# Mutations in a nanobody designed against a 4'-phosphopantetheinyl transferase

The starting design was a 119-residue nanobody (VHH) modelled against the strands and adjoining loops of a 4'-phosphopantetheinyl transferase superfamily protein from Brevibacterium antiquum.

Target sequence: MLNAADQPILTGAAREPLWSQGFLGSITHSRGWCKVAVAQEGVLDYLGIDVEVAALIPENVARTIHSPDELRNAADQVQLADLTSVVIFSAKESVFKAYFQATTIKLAFSQIHMTLDGDGSFWASLAHSDLPSRFSSIAGAWTISEGYVMTAAFQLKS

Starting design: QVQLVESGGGLVQAGGSLRLSCAASGYLSSFSAVGWYRQAPGKERELVAGIFISSGRTYYADSVKGRFTISRDNAKNTVYLQMNSLKPEDTAVYYCAALEKGSLLLLYWGQGTQVTVSS

In silico complex, binder last:
Amino acid sequence: MLNAADQPILTGAAREPLWSQGFLGSITHSRGWCKVAVAQEGVLDYLGIDVEVAALIPENVARTIHSPDELRNAADQVQLADLTSVVIFSAKESVFKAYFQATTIKLAFSQIHMTLDGDGSFWASLAHSDLPSRFSSIAGAWTISEGYVMTAAFQLKS
Amino acid sequence: QVQLVESGGGLVQAGGSLRLSCAASGYLSSFSAVGWYRQAPGKERELVAGIFISSGRTYYADSVKGRFTISRDNAKNTVYLQMNSLKPEDTAVYYCAALEKGSLLLLYWGQGTQVTVSS
């Protein structure tokens, strides 16, 4: 079983990561960590990843990240309920990153409706007047490991 | 290595129905989620429906809500997409993809099945 938290950095320097033939990658940084997610080329057109410290988000900040409905729907899915808001935050960051290069649309948190599942997957629906229908949803994955929340949003290659 | 095989596509008149199958060579319980995607001619692939395997909760794109139903049969290791009230704009190759449980990016996907809806 592979996950992004356990993978080493492919290069030993701040130089461009070496993507093996047939792979797509994305990089994220948090608190002196650099995490890389790699996917086989020809599988994904879009990929966004995010890593966050697994910590409480103050309520006043959490209200800018998610709706009460999103929180209630996710609360039964994240075993450490105090971390629900940071999981939603990271997942929405991954969604934004996945589609930003293609659309140049700066999605607000309120324009991403997040549905988490306890086995480490999510669906997101996106509402923005300028989005083509093919960008109105995206699938993804989340995990909490070693004090970090890690998420990925992905769309299959055309 | 898991393989996914889609079947059940075909030619159908507008207003008709089809049921697609996504058969896995391994156990569905090894996945956290399975999604149905479609790609119309000249268009990019889009997610249309999904199911969380453990909980059974489902997701639908707005364009198919109320018309499509995703379901699973764990004993047959198969995920289904029941497509009702089909429209010409539903014409596409349909693919299933699965995310391995515990993984961020270990995905499997099949070769697709053609659905053609005539007016």
């Amino acid at each position: 079983m592979l996950n992004a938290a356990d993978q080493p950095i492919l290069t030993g320097a701040a130089r461009e990561p070496l993507w093996s033939q047939g792979f797509l990658g994305s990089i994220t940084h948090s608190r002196g960590w650099c995490k890389v997610a790699v996917a086989q080329e020809g599988v994904l057109d879009y990929l966004g990843i995010d890593v966050e410290v697994a910590a409480l988000i103050p309520e006043n900040v959490a209200r800018t990240i998610h709706s009460p409905d999103e929180l209630r729907n996710a609360a039964d899915q994240v075993q450490l309920a105090d971390l629900t808001s940071v999981v939603i935050f990271s997942a929405k960051e991954s969604v934004f990153k996945a589609y930003f290069q293609a659309t140049t649309i700066k999605l607000a948190f309120s324009q991403i409706h997040m549905t988490l599942d306890g086995d480490g997957s999510f669906w997101a629906s996106l509402a923005h007047s300028d989005l083509p229908s093919r960008f109105s949803s995206i699938a993804g994955a989340w995990t909490i490991s070693e004090g970090y929340v890690m998420t990925a949003a992905f769309q299959l290659k055309s | 290595q898991v393989q996914l095989v889609e079947s059940g596509g075909g030619l159908v008149q507008a207003g008709g129905s089809l049921r697609l199958s996504c058969a896995a060579s391994g156990y569905l319980s090894s996945f956290s989620a399975v999604g149905w995607y479609r790609q119309a001619p000249g268009k990019e692939r889009e997610l249309v429906a999904g199911i969380f395997i453990s909980s059974g909760r489902t997701y639908y794109a707005d364009s198919v809500k109320g018309r499509f139903t995703i379901s699973r049969d764990n004993a047959k290791n198969t995920v289904y997409l029941q497509m009702n009230s089909l429209k010409p704009e539903d014409t596409a190759v349909y693919y299933c993809a699965a995310l391995e449980k515990g993984s961020l990016l270990l995905l499997y996907w099949g070769q697709g099945t053609q659905v053609t809806v005539s007016s």

Residues were numbered sequentially along each chain, not by an antibody scheme. The binder's CDR1 and CDR2 lay against target Thr115 to Trp123, CDR3 covered a largely nonpolar surface around Ala141 and Phe154, and the framework reached the target's C-terminal end. All structures and changes in binding described here were predicted, not measured. Each trial mutated the working design, the best one so far, and was compared with it.

## F52I, L99V and G102H

Binder Phe52 lay against target Thr115, Asp117 and Ser121 to Trp123, Leu99 met Ala141 and Phe154, and Gly102 grazed Asp119. In our computational screen, F52I, L99V and G102H together were predicted to weaken binding greatly. No reliable complex emerged. Shrinking two packed side chains may have left gaps, although no single mutation could be blamed.

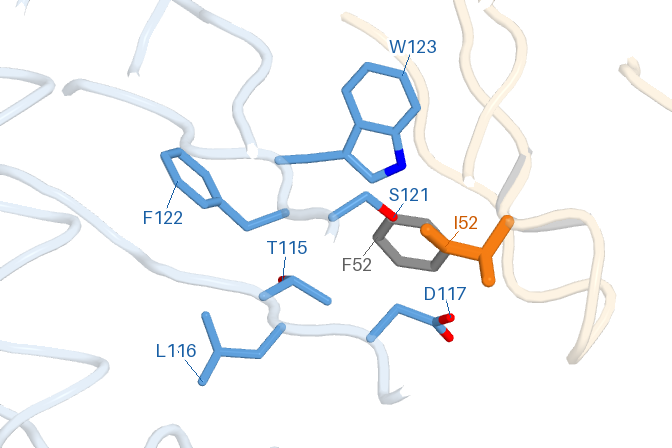
F52I overlaid on the earlier pose near target Asp117 and Trp123, with the old side chain gray, the new one orange and target residues blue. Dashes in these pictures mark polar contacts in a single prediction; the description keeps to bonds found in a majority of the models.

## A97T

Binder Ala97, in CDR3, only brushed target Leu156. In silico, the A97T variant's predicted affinity was on par with the working design, and the mutation was not kept. Threonine packed against Leu156, but binder Leu47 lost contact with target Ile138, perhaps cancelling the gain.

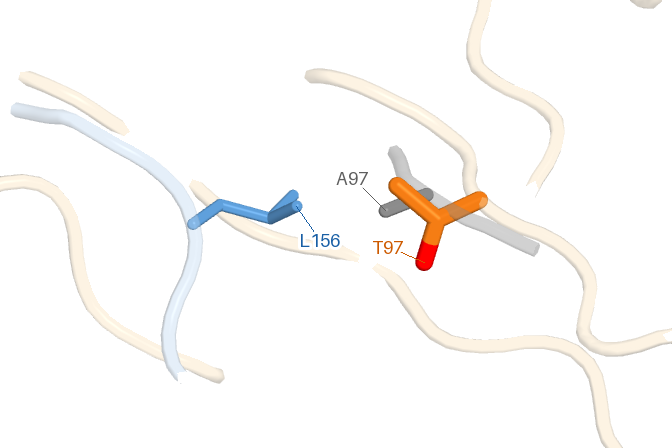
A97T beside target Leu156.

## G50R, S55H and L104S

Binder Gly50 skimmed target Trp123, Ser55 hydrogen-bonded to Asp117, and Leu104 covered Ala141 to Thr143, Met150 and Thr151. The prediction for G50R, S55H and L104S was a large regression, without a dependable pose. Serine probably forfeited leucine's nonpolar packing, and arginine may have crowded Trp123.

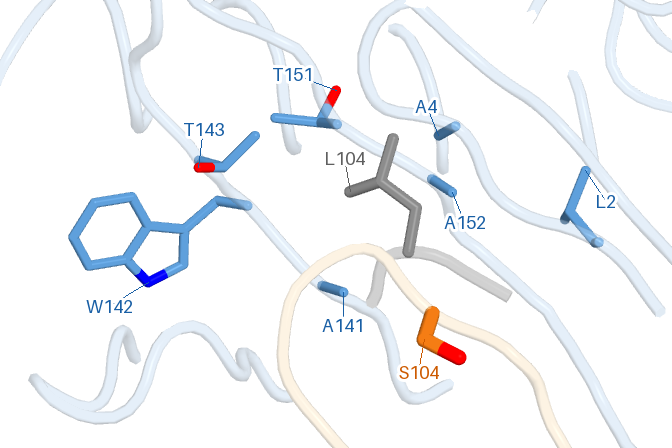
L104S near target Ala141, Trp142 and Thr143.

## A33S and Y59F

Binder Ala33 and Tyr59 both rested on target Trp123, and Tyr59 also met Ser137. In our screen, A33S with Y59F was predicted to strengthen binding, and both entered the working design. Phe59 kept the same partners without the hydroxyl, suggesting that the ring sufficed. Ser33 only grazed Ser121 and Trp123, and binder Arg45 lost its hydrogen bond to the target Lys157 backbone. These contacts did not explain the gain.

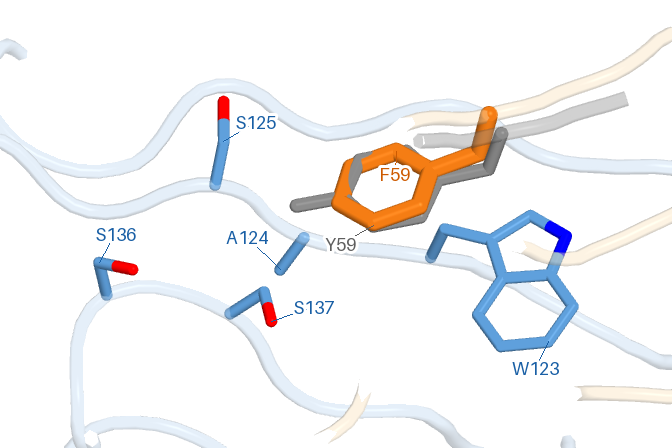
Y59F beside target Trp123 and Ser137.

## S55Y, S103N and Y108H

Binder Ser55 hydrogen-bonded to target Asp117, Ser103 barely reached Ala141, and Tyr108 had no steady partner. With S55Y, S103N and Y108H, computed affinity declined sharply, and the variant could not be placed reliably. A bulky ring at 55 may have fitted poorly beside Asp117, but its effect was not isolated.

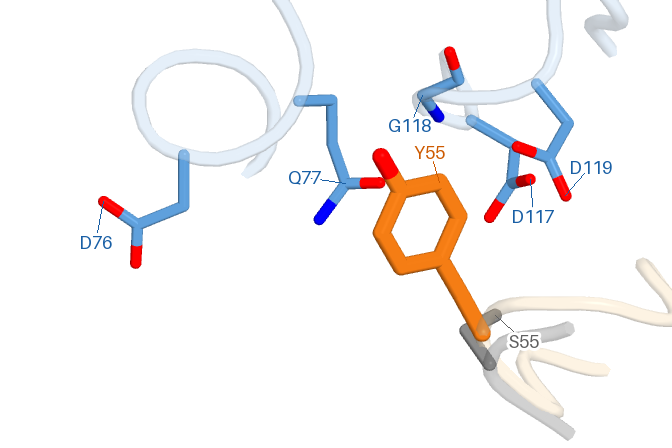
S55Y overlaid on the earlier pose near target Gln77, Asp117 and Asp119.

## S33P, V34I and L107F

Binder Ser33 and Val34 lightly touched target Trp123, Ser33 also brushed Ser121, and Leu107 leaned on Phe154. S33P, V34I and L107F marked a large predicted regression and yielded no credible complex. Proline may have distorted CDR1, or the larger residues may have crowded their neighbors.

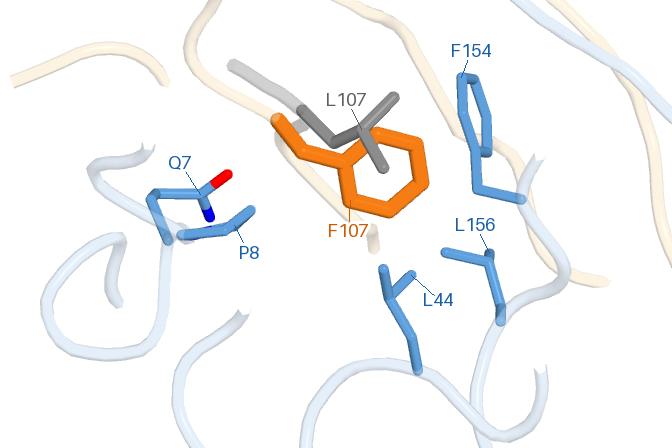
L107F overlaid on the earlier pose near target Phe154 and Leu156.

## F52Y and F59L

Binder Phe52 spanned target Thr115 to Asp117 and Ser121 to Trp123, while Phe59 met Trp123 and Ser137. F52Y with F59L was predicted to weaken binding severely, leaving the pose uncertain. The added hydroxyl may have lacked room, or leucine may have replaced a flat ring poorly against tryptophan.

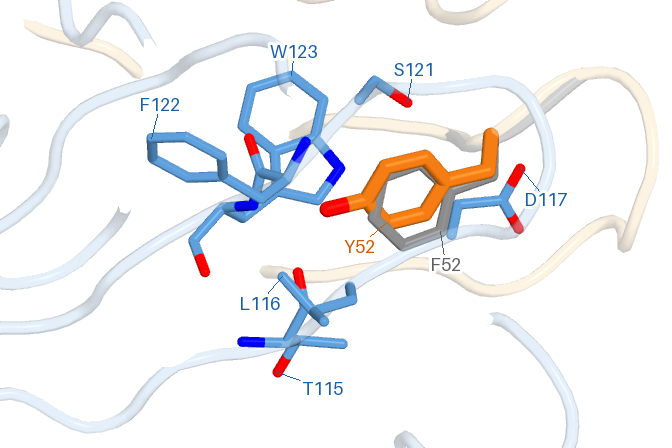
F52Y overlaid on the earlier pose near target Asp117, Phe122 and Trp123.

## K101N and Y108T

Binder Lys101 formed a salt bridge with target Asp119, whereas Tyr108 made no lasting contact. In silico, the K101N/Y108T variant's predicted affinity declined relative to the working design. Asn101 scarcely reached Asp119, and Thr108 also lacked a partner. The lost charge pair was the likelier cause.

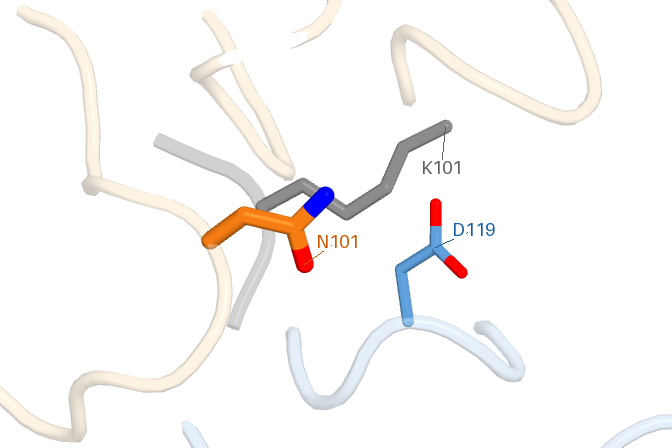
K101N beside target Asp119.

## L99F

Binder Leu99 sat among target Ser121, Ala141 and Phe154. The prediction for L99F alone was a large regression, with no trustworthy pose. Phenylalanine preserved the nonpolar character, so size or shape was the probable obstacle. Together with the earlier valine variant, this suggested a site closely fitted to leucine.

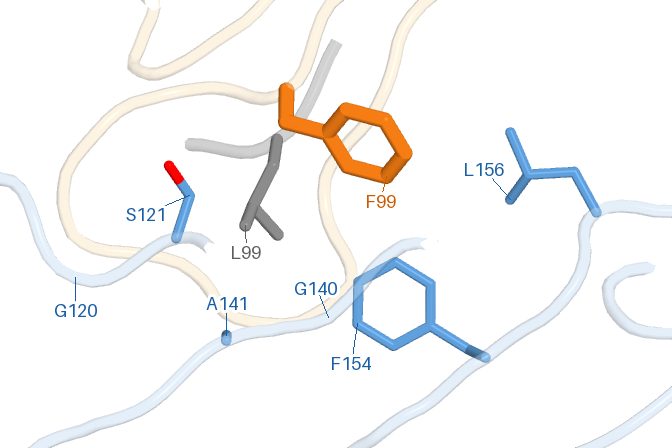
L99F near target Ser121, Ala141 and Phe154.

## S32Y, G50K and F52T

Binder Ser32 touched target Asp119, Gly50 skimmed Trp123, and Phe52 covered the surface from Thr115 to Trp123. In our screen, S32Y, G50K and F52T were predicted to weaken binding greatly, and no pose was convincing. Removing a broadly packed ring while enlarging two small residues probably spoiled the fit.

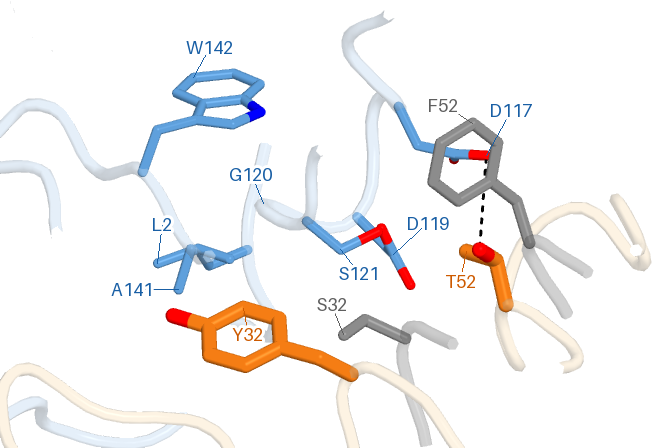
F52T and S32Y with target Asp117, Asp119 and Ser121.

## L104F

Binder Leu104 lay on target Ala141, Trp142, Thr143 and Met150. The L104F variant's computed affinity improved over the working design, and the mutation was carried forward. The ring kept those partners and added Thr151 and Ala152, probably filling this patch more completely.

The pose also shifted. Binder Ser32 and Ser33 gained hydrogen bonds to target Ser121, and Arg45 regained its bond to the Lys157 backbone. Binder Leu99 and Leu105 lost contact with target Phe154 and Leu47, respectively.

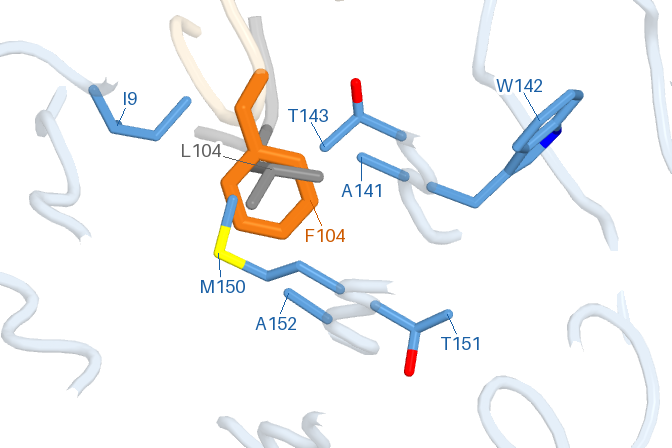
L104F near target Ala141, Trp142, Met150 and Ala152.

## R57K, F104L and L105I

Binder Arg57 hydrogen-bonded to the target Leu116 backbone and formed a salt bridge with Asp117. Phe104 covered the patch around Trp142, and Leu105 met Ala152 and Phe154. R57K, F104L and L105I amounted to a large predicted regression.

Lys57 merely packed on Thr115, Leu104 no longer reached Thr151 or Ala152, and Ile105 only brushed Val38. Both CDR1 hydrogen bonds to Ser121 disappeared. Reversing L104F probably contributed, alongside the contacts lost at 57 and 105.

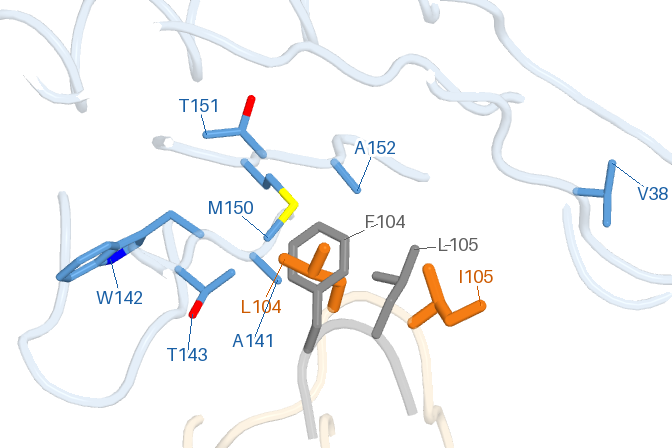
F104L and L105I near target Val38, Trp142 and Ala152.

## S33D and L105I

Binder Ser33 hydrogen-bonded to target Ser121, and Leu105 rested on Ala152 and Phe154. S33D with L105I was predicted to weaken binding greatly, and no reliable arrangement was found. Aspartate may have been unfavorable near the target's acidic loop, and isoleucine, branching closer to the backbone, may have packed poorly.

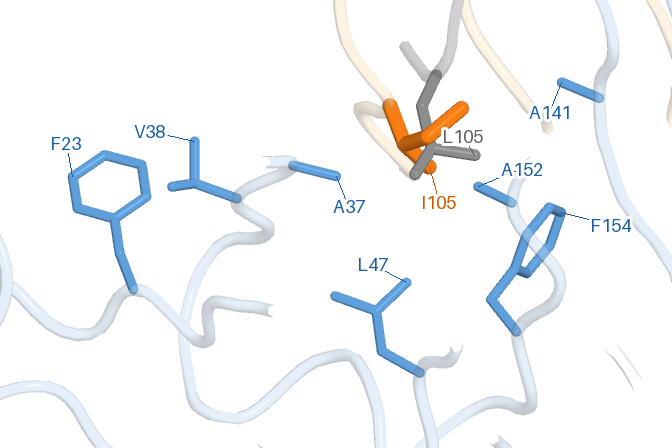
L105I near target Ala152 and Phe154.

## S55D, S103Q and L106K

Binder Ser55 hydrogen-bonded to target Asp117, while Ser103 and Leu106 had no steady partners. In silico, predicted affinity improved with S55D, S103Q and L106K, and all three joined the working design.

Asp55 gave up the hydrogen bond and only grazed Gln77, and neither Gln103 nor Lys106 engaged the target steadily. Elsewhere, binder Ser33, Phe59 and Leu99 gained packing against target Trp123, Ala124 and Phe154, respectively. The benefit may therefore have been indirect, and could not be assigned to one mutation.

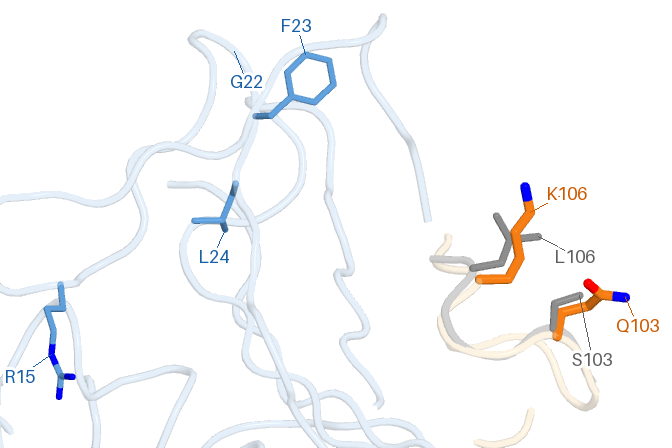
L106K and S103Q with target Arg15, Phe23 and Leu24.

## S33K

Binder Ser33 hydrogen-bonded to target Ser121 and touched Trp123. The prediction for S33K was a large regression. Lysine packed against both residues but lost the hydrogen bond. Binder Ser54 and Arg57 gained polar contacts with target Asp117, but Asp55 also approached that like charge, and Ser54 and Lys101 lost their bonds to Asp119. The long side chain probably displaced the binder along this loop.

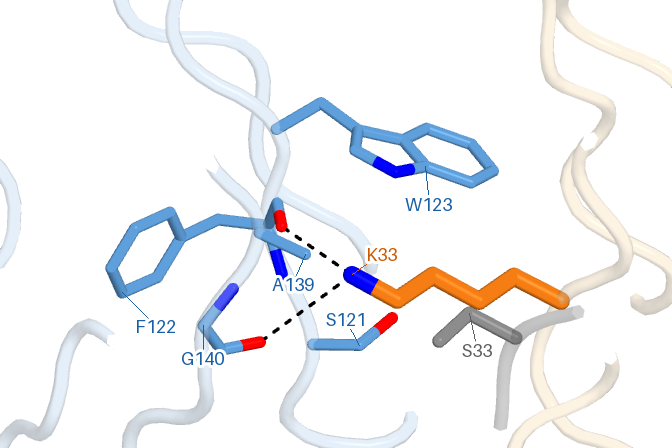
S33K beside target Ser121 and Trp123.

## R57N and L105R

Binder Arg57 hydrogen-bonded to the target Leu116 backbone, and Leu105 lay on Ala152 and Phe154. In our screen, R57N with L105R was predicted to weaken binding greatly. Asn57 barely reached Thr115, and Arg105 instead hydrogen-bonded to the backbone of Asp119, Gly120 and Trp142. Binder Phe104 lost Ala141 and Trp142, and Asp55 neared target Asp117. The new hydrogen bonds apparently did not compensate for the lost packing and backbone anchor.

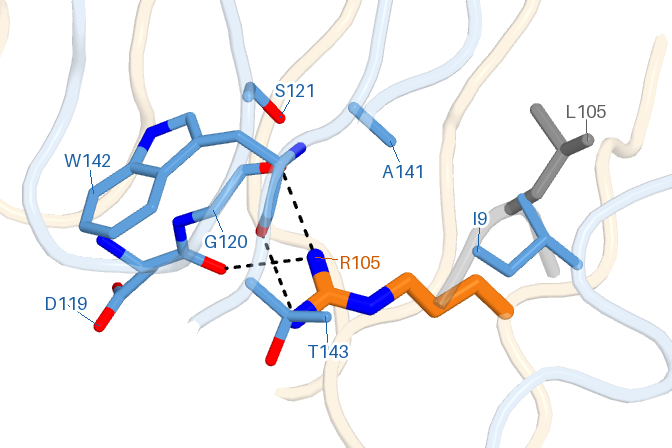
L105R near target Asp119, Gly120 and Trp142.

## The resulting design

The best design carried A33S, S55D, Y59F, S103Q, L104F and L106K. Its interface was modelled with confidence, and it was predicted to bind far better than the starting design.

Final sequence: QVQLVESGGGLVQAGGSLRLSCAASGYLSSFSSVGWYRQAPGKERELVAGIFISDGRTFYADSVKGRFTISRDNAKNTVYLQMNSLKPEDTAVYYCAALEKGQFLKLYWGQGTQVTVSS

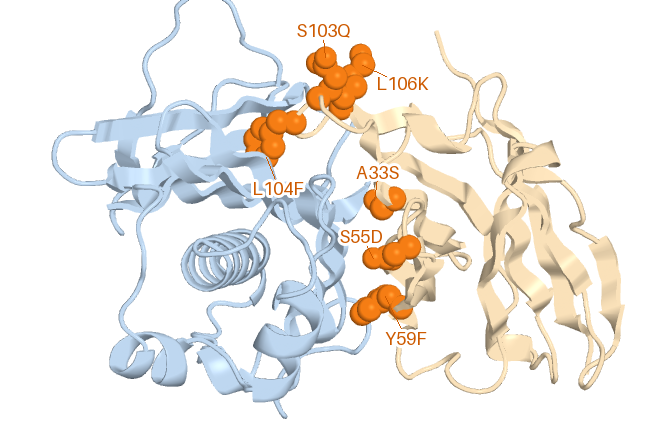
The final complex, with the target pale blue, the binder pale orange and side chains differing from the start as orange spheres.

## What the target wants from a binder

The predictions favored closely fitted nonpolar side chains in two areas. Around target Trp123, the binder used phenylalanines at 52 and 59. Across Ala141, Trp142, Ala152 and Phe154, it used leucines at 99, 105 and 107 and phenylalanine at 104, the only individually isolated improvement. Framework Tyr37, Arg45 and Leu47, never mutated, extended the interface.

At the target's polar loop, the predictions favored small hydrogen-bonding serines at binder 32 and 33 for Ser121, Lys101 for Asp119, and Arg57 for the Leu116 backbone. Polar residues were accommodated at the peripheral positions 55, 103 and 106.

The clearest things to avoid were phenylalanine at 99 and lysine at 33, each predicted to be very costly alone. Replacing Phe52, Arg57 or Leu105, or putting a long basic residue at 50, was also disfavored, although only in combination with other mutations.